# Reading a nanobody interface with translation initiation factor IF-1

The target was IF-1 from Alphaproteobacteria, a small protein that helps the ribosome begin translation. The modelled site spanned its N-terminal segment, its first strand, and neighbouring strands and loops.

Target sequence: MAKTEPIIVTGEVIKVLPKETKFKVKLSDSEHIITAYISGKIRMHHIKIIRGDKVDVEMTPYDLNMGRITHRHK

Starting nanobody (VHH) sequence: QVQLVESGGGMVQPGGSLRLSCAASGFTGGTIYMSWVRRAPGKGPEWVSVIRVDTNEKSYADSVEGRFTISRDNAKNTLYLQMNSLKPEDTALYYCARVIQEGRRASLYWGQGTQVTVSS

This is the structural model for those sequences.
Amino acid sequence: MAKTEPIIVTGEVIKVLPKETKFKVKLSDSEHIITAYISGKIRMHHIKIIRGDKVDVEMTPYDLNMGRITHRHK
Amino acid sequence: QVQLVESGGGMVQPGGSLRLSCAASGFTGGTIYMSWVRRAPGKGPEWVSVIRVDTNEKSYADSVEGRFTISRDNAKNTLYLQMNSLKPEDTALYYCARVIQEGRRASLYWGQGTQVTVSS
Repeated sequence: MAKTEPIIVTGEVIKVLPKETKFKVKLSDSEHIITAYISGKIRMHHIKIIRGDKVDVEMTPYDLNMGRITHRHK
Repeated sequence: QVQLVESGGGMVQPGGSLRLSCAASGFTGGTIYMSWVRRAPGKGPEWVSVIRVDTNEKSYADSVEGRFTISRDNAKNTLYLQMNSLKPEDTALYYCARVIQEGRRASLYWGQGTQVTVSS
């Protein structure tokens, strides 16, 4: 069984989906758009993610179309 | 510039075989994973297989294990997917993906896909 570590990619939020818990994120330097959800830390700290925000997204090699927003850049 | 070009798709009868290729060009250093993902009509993307470049460790989705084999030719920067015992549910657009580590972060690159159709 392969051991996998999270992949961390940077992207820009291009769409906020209903309920503001999921987002469309365009990954940096690519035309690839993923669906991302917010991490528990972002939710607990009431960090609001809006269109245009630069974010870190944590992904696994087993699902390259979904990710978890773990950090919002200033 | 990183480009990924898939080929080898086509129409085949159930029980048949196809071999997909994914040629990678441009910067190739730092690649940590290469992967196949498929999208069936009306469905979201489904992970198929992944290979970890430094260890050559391979993983498969349950739905294809035993039938599909991922492999890589280091000299040609080419990823392959050998698909045997094909079923109608394998019909999809198949994409190749490459994950490149850039310091603490990674970049994800996709090809445009190659169509595989399995029908009588």

Every structure and binding outcome here came from computation, not from experiment. Residues are numbered sequentially along each chain, without an antibody numbering scheme. Each round changed the working design, meaning the best nanobody so far.

## Round 1: E102R

E102R reversed a charge in CDR3, and predicted binding was stronger. Neither side chain held a steady contact with the target, so the contacts did not explain the gain. The change was carried forward.

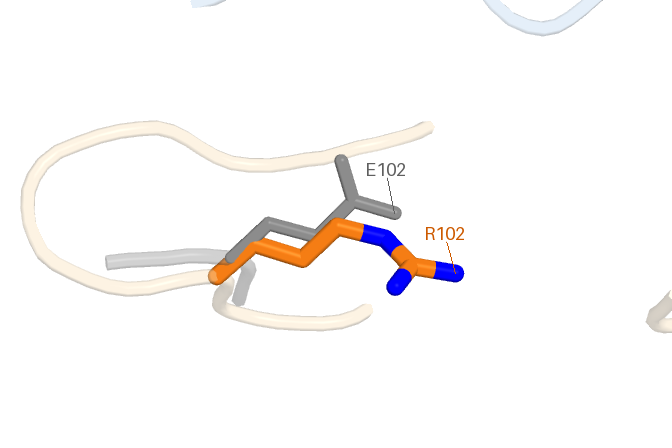
E102R, with no target residue near enough to draw; close-ups show old side chains in gray, new ones in orange and target residues in blue. Each close-up shows one of several predicted models, with close polar atoms joined by dashes; the text counts only contacts that most of the models share.

## Round 2: R105Y and L108I

With R105Y and L108I in CDR3, computed binding went up, and both were kept. Y105 traded arginine's salt bridge to target D56 for a hydrogen bond and lay along target I8, V9 and T10, while binder R104 took over the bridge. I108 left target L27, kept L64 and reached V9 and M59. Better nonpolar packing probably helped, though neither change could be credited alone.

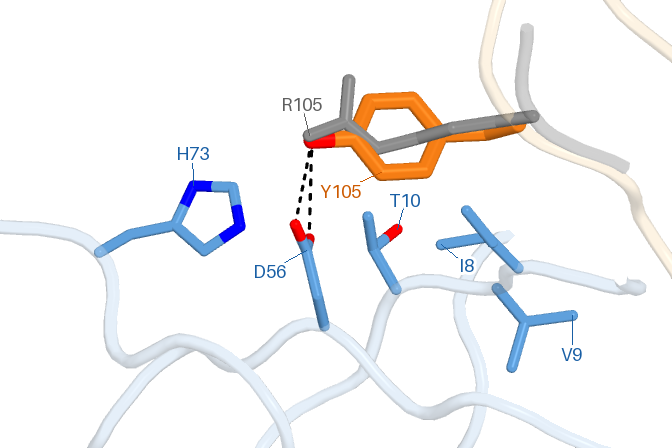
R105Y beside target I8, V9, T10, D56 and H73.

## Round 3: V99I

V99I in CDR3 left predicted binding about the same. The extra carbon added target P61 to the existing contacts with I7 and L64, while binder S107 lost a hydrogen bond to target D29. The working design kept valine.

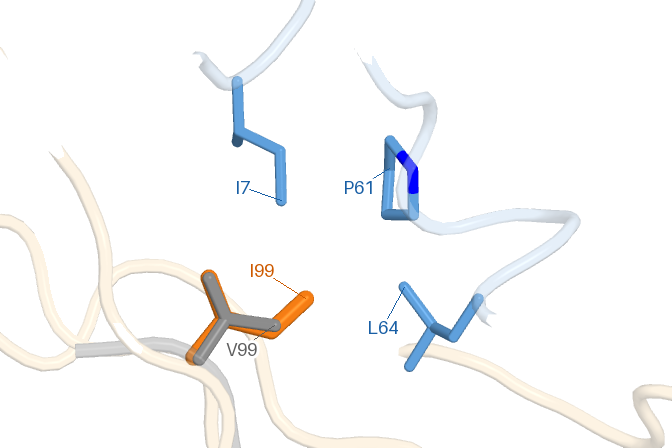
V99I beside target I7, P61 and L64.

## Round 4: Q101R, R102E and A106S

The CDR3 variant carrying Q101R, R102E and A106S was predicted to bind better. R101 formed a salt bridge with target E5, which also gained contacts from binder I32 and Y33. S106 preserved the backbone hydrogen bond to target I8, and position 102, glutamate again, still had no steady partner. Engaging E5 was a plausible reason, but the changes were not separated. All three entered the working design.

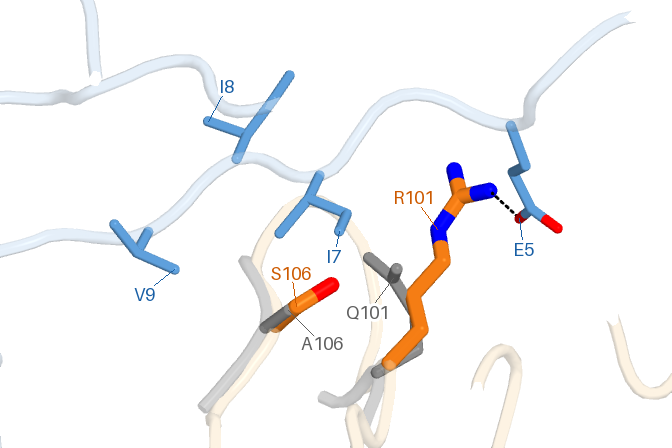
A106S and Q101R with target E5, I7, I8 and V9.

## Round 5: Y33N and R52H

Y33N in CDR1 and R52H in CDR2 made predicted binding much weaker. The small asparagine only grazed target I7 and P61 and lost tyrosine's hold on E5. H52 met target P61 and Y62 but gave up the hydrogen bond to the K3 backbone. Both shorter side chains apparently lacked the reach to secure the N-terminal segment, and neither was kept.

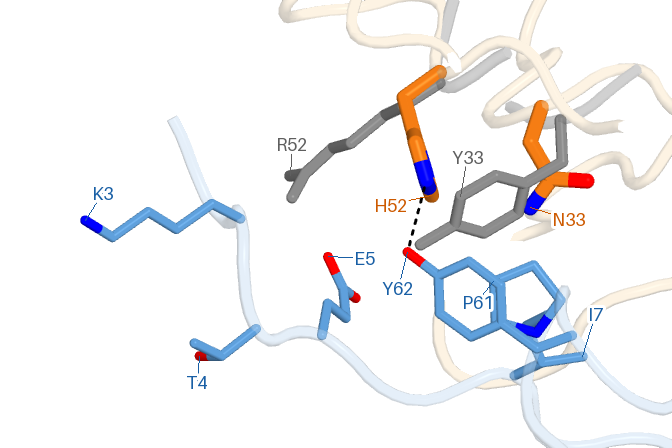
R52H and Y33N with target K3, E5, I7, P61 and Y62.

## Round 6: Y33W, S59F and S106I

Computed binding went down sharply with Y33W in CDR1, S59F in CDR2 and S106I in CDR3. The original residues had touched target E5, I7, I8, P61 and Y62, but the variant could not be placed reliably. Three larger side chains may have crowded the interface. The set was dropped.

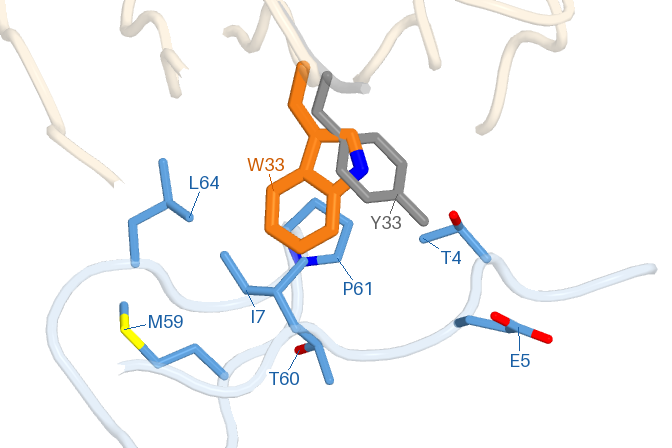
Y33W near target E5, I7, P61 and L64.

## Round 7: V99I and I108L

Pairing V99I with I108L in CDR3 gave far weaker predicted binding. I99 kept valine's partners, but L108 lost target V9 and M59, retaining only L64, and binder I32 left target E5. Leucine matches isoleucine in size, so the lost packing at 108 probably reflected its different branching. The working design stood.

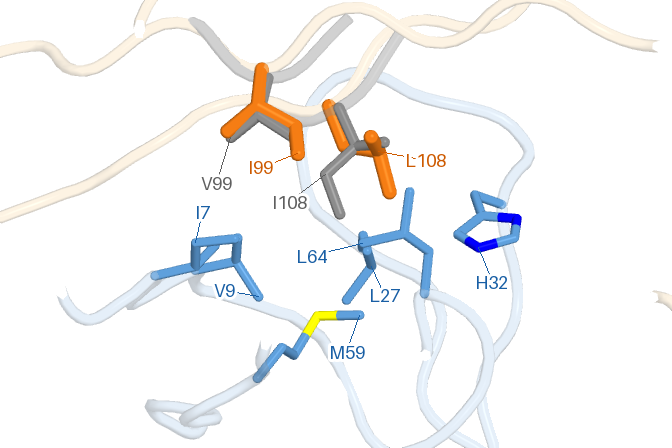
I108L and V99I with target I7, V9, M59 and L64.

## Round 8: E57M

Computed binding held steady after E57M in CDR2. Glutamate had rested against target A2, whereas methionine found no lasting partner, suggesting that this contact mattered little. The change was not adopted.

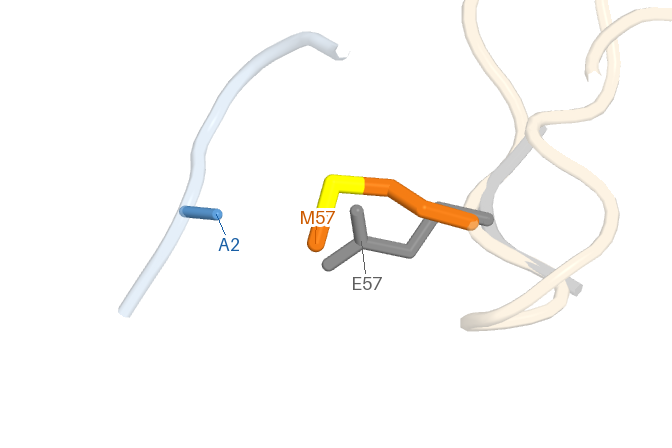
E57M near target A2.

## Round 9: E57R and Y105R

With E57R in CDR2 and Y105R in CDR3, the nanobody was predicted to bind much worse. R57 lost target A2. R105 made a salt bridge to target D56 and hydrogen bonds to T10 and H73, but the ring's packing along the strand disappeared. Polar links seemed a poor substitute, although R57 may have shared the cost. Neither change was retained.

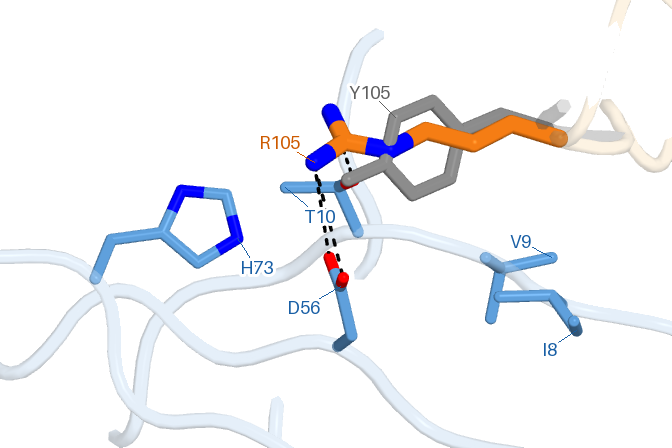
Y105R beside target I8, V9, T10, D56 and H73.

## Round 10: Y33K

Y33K alone, in CDR1, sent computed binding far down. Tyrosine had covered target E5, I7 and P61 and hydrogen-bonded to the E5 backbone; with lysine, no dependable arrangement of the complex emerged. A flexible, charged chain presumably suited this largely nonpolar patch poorly. Tyrosine stayed.

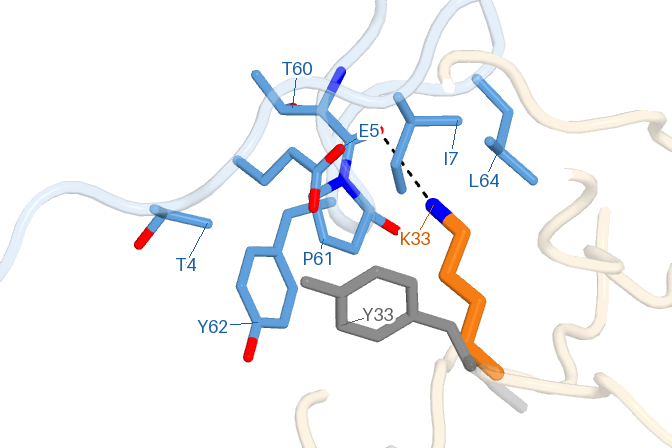
Y33K near target E5, I7, P61 and Y62.

## Round 11: M34L, R101Q and S106A

Predicted binding was weaker with M34L in CDR1 plus R101Q and S106A in CDR3. Position 34 had no steady target contact either way, and A106 kept the backbone bond to target I8. Q101 lost the salt bridge to target E5, and binder I32 and Y33 also let go of that residue, again suggesting that the E5 cluster mattered. The variant was set aside.

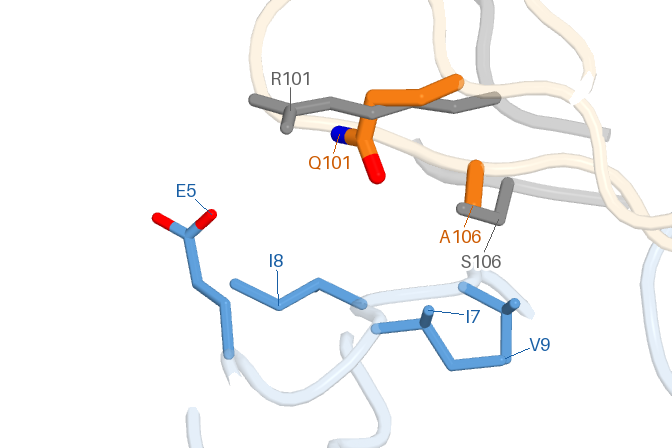
S106A and R101Q with target E5, I7, I8 and V9.

## Round 12: I32R

I32R in CDR1 made no appreciable difference to predicted binding. Arginine kept the packing against target E5 and added a salt bridge, perhaps redundant because binder R101 already paired with that charge. Isoleucine remained.

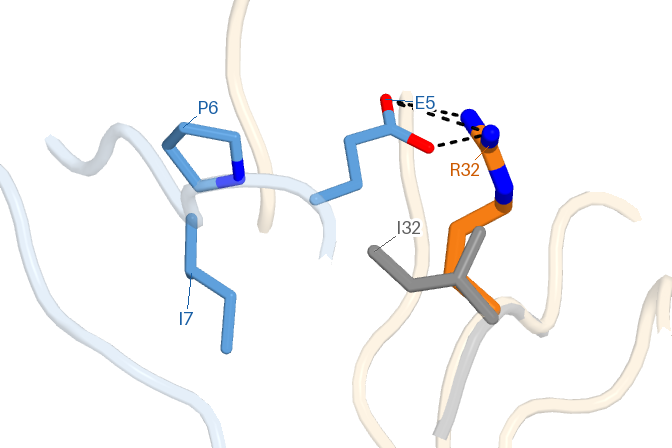
I32R beside target E5, P6 and I7.

## Round 13: Y33L, R52K and S106Y

Y33L, R52K and S106Y, one in each CDR, brought computed binding down steeply. L33 retained target I7 and P61 but lost E5, and K52 no longer bonded to the target K3 backbone. Y106 added packing on target I7 and I8 and a hydrogen bond to E5, apparently too little to offset a looser hold on the N-terminal segment. None was kept.

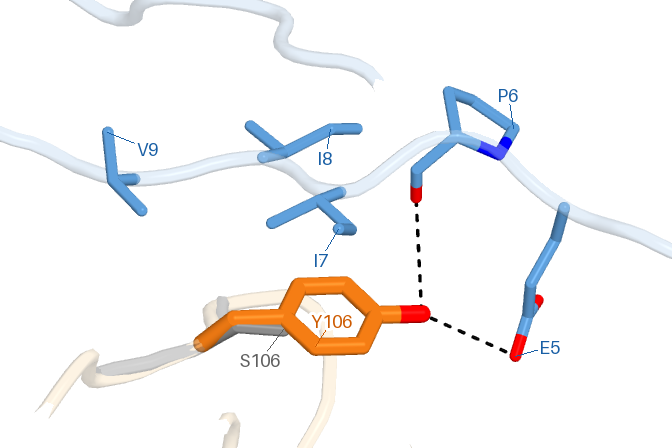
S106Y beside target E5, P6, I7, I8 and V9.

## Round 14: V99I

V99I, now tried alone on the working design from round 4, was predicted to bind worse. I99 touched target I7 but lost L64, while binder I108 also lost L64 and Y105 lost target V9. A change that was neutral in round 3 seemed to disturb its CDR3 neighbours in this setting, so valine stayed. The larger drop in round 7 suggested that I108L had carried its own cost.

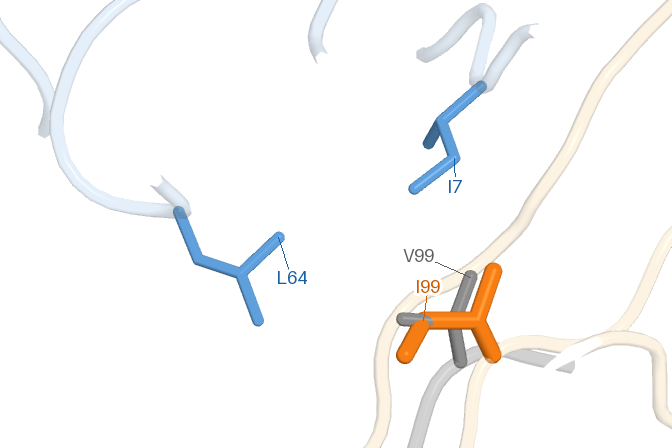
V99I with target I7 and L64.

## Round 15: S106M

Computed binding went down with S106M in CDR3. Methionine kept the backbone bond to target I8 and added packing on I7. Elsewhere, binder S107 gained contacts with target D29, but binder E102 came near that same acidic residue and R52 lost its packing on target E5. These last two shifts may have outweighed the gains. Serine was retained.

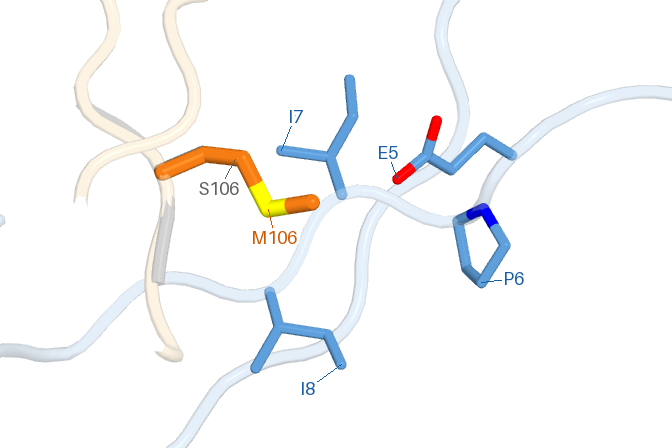
S106M beside target E5, P6, I7 and I8.

## Round 16: Y105K and I108V

After Y105K and I108V in CDR3, predicted binding was much weaker. K105 formed a salt bridge with target D56 but covered less of the first strand, and binder R104 lost its own bridge to D56. The smaller V108 merely brushed target V9, M59 and L64. Thinner packing at both positions was a likely cause, and the pair was dropped.

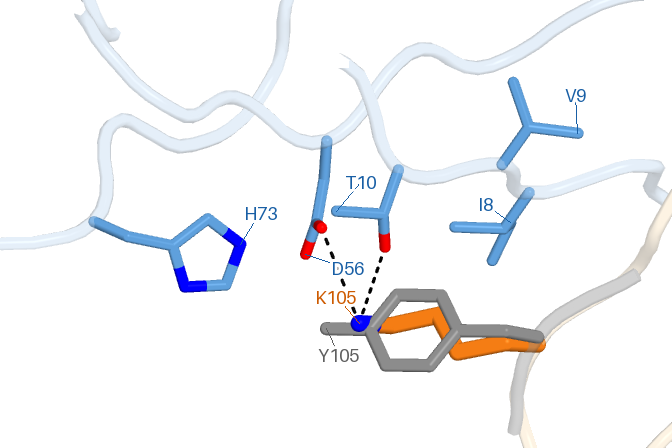
Y105K beside target I8, V9, T10, D56 and H73.

## Round 17: R104Y and Y105H

The CDR3 pair R104Y and Y105H was predicted to bind about as well as the working design. H105 reproduced tyrosine's packing and its hydrogen bond to target D56, suggesting that another polar ring could serve. Y104 exchanged the D56 salt bridge for contact with target I8. The working design was unchanged.

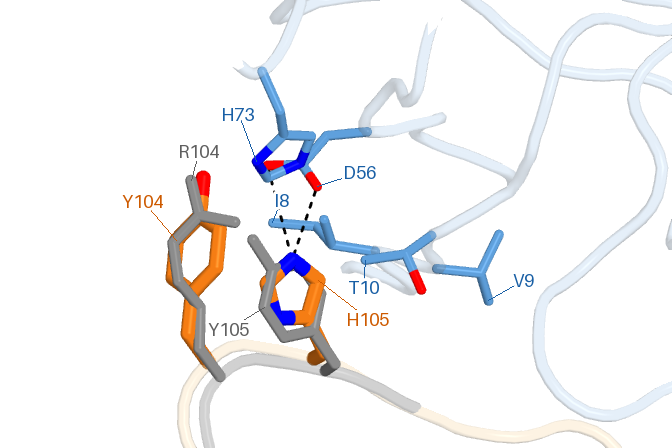
Y105H and R104Y with target I8, V9, T10 and D56.

## Round 18: V99I, R101W and S106R

Combining V99I, R101W and S106R in CDR3 left predicted binding far weaker. The modelled complex was too uncertain for its contacts to be read. Tryptophan could not have kept the salt bridge to target E5, and the added bulk may have hindered the loop's fit. None was carried forward.

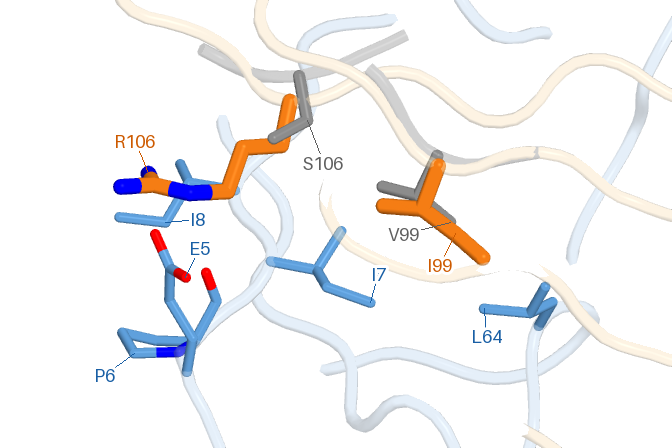
S106R and V99I, with the variant laid onto the earlier design's pose, near target E5, I7, I8 and L64.

## Round 19: R101H and R104P

With R101H and R104P in CDR3, computed binding went down. H101 scarcely reached target E5, and P104 had no steady partner in place of target D56. Losing both salt bridges probably outweighed a new hydrogen bond from binder S106 to the target I8 backbone. Both arginines stayed.

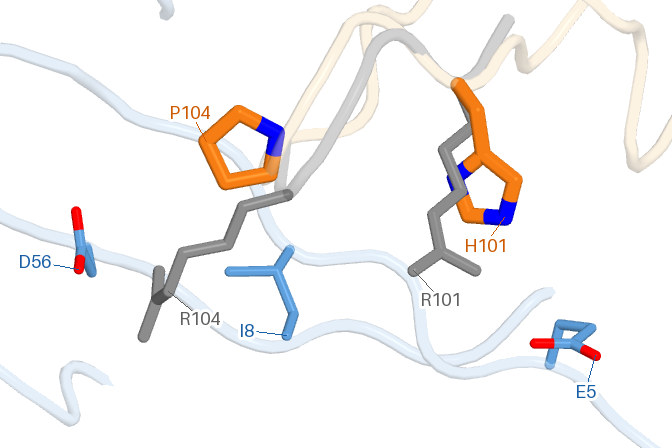
R101H and R104P with target E5, I8 and D56.

## The final design

The best design overall was the one from round 4, which differed from the start by Q101R, R105Y, A106S and L108I. It was predicted to bind far better than the starting nanobody, with moderate confidence in the modelled interface.

Final sequence: QVQLVESGGGMVQPGGSLRLSCAASGFTGGTIYMSWVRRAPGKGPEWVSVIRVDTNEKSYADSVEGRFTISRDNAKNTLYLQMNSLKPEDTALYYCARVIREGRYSSIYWGQGTQVTVSS

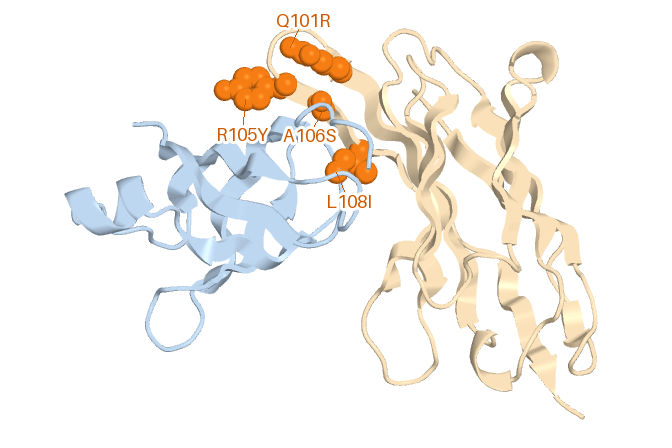
The final complex, with the target in pale blue, the binder in pale orange and side chains that differ from the start as orange spheres.

## What this target wants from a binder

The predictions favored close nonpolar packing bordered by polar links. At the target's N-terminal segment, they favored tyrosine at binder position 33, covering target I7 and P61 while bonding to the E5 backbone. Arginines at 52 and 101 reached the target K3 backbone and E5 side chain, though neither was changed alone.

Along the first strand, they favored a polar ring at binder 105: tyrosine, or histidine when paired with Y104. Small serine suited 106, whose backbone paired with target I8. Valine at 99 and isoleucine at 108 fitted the patch formed by target I7, V9, M59 and L64. Binder W47, V50 and W110 supplied further packing but were never varied.

The predictions argued against replacing Y33, putting a long cationic chain at 105, enlarging 99 or 106, and reshaping 108, although several of these warnings rested on combined changes. Extra contacts alone, whether a second salt bridge to target E5 or more packing on I7, did not ensure stronger predicted binding.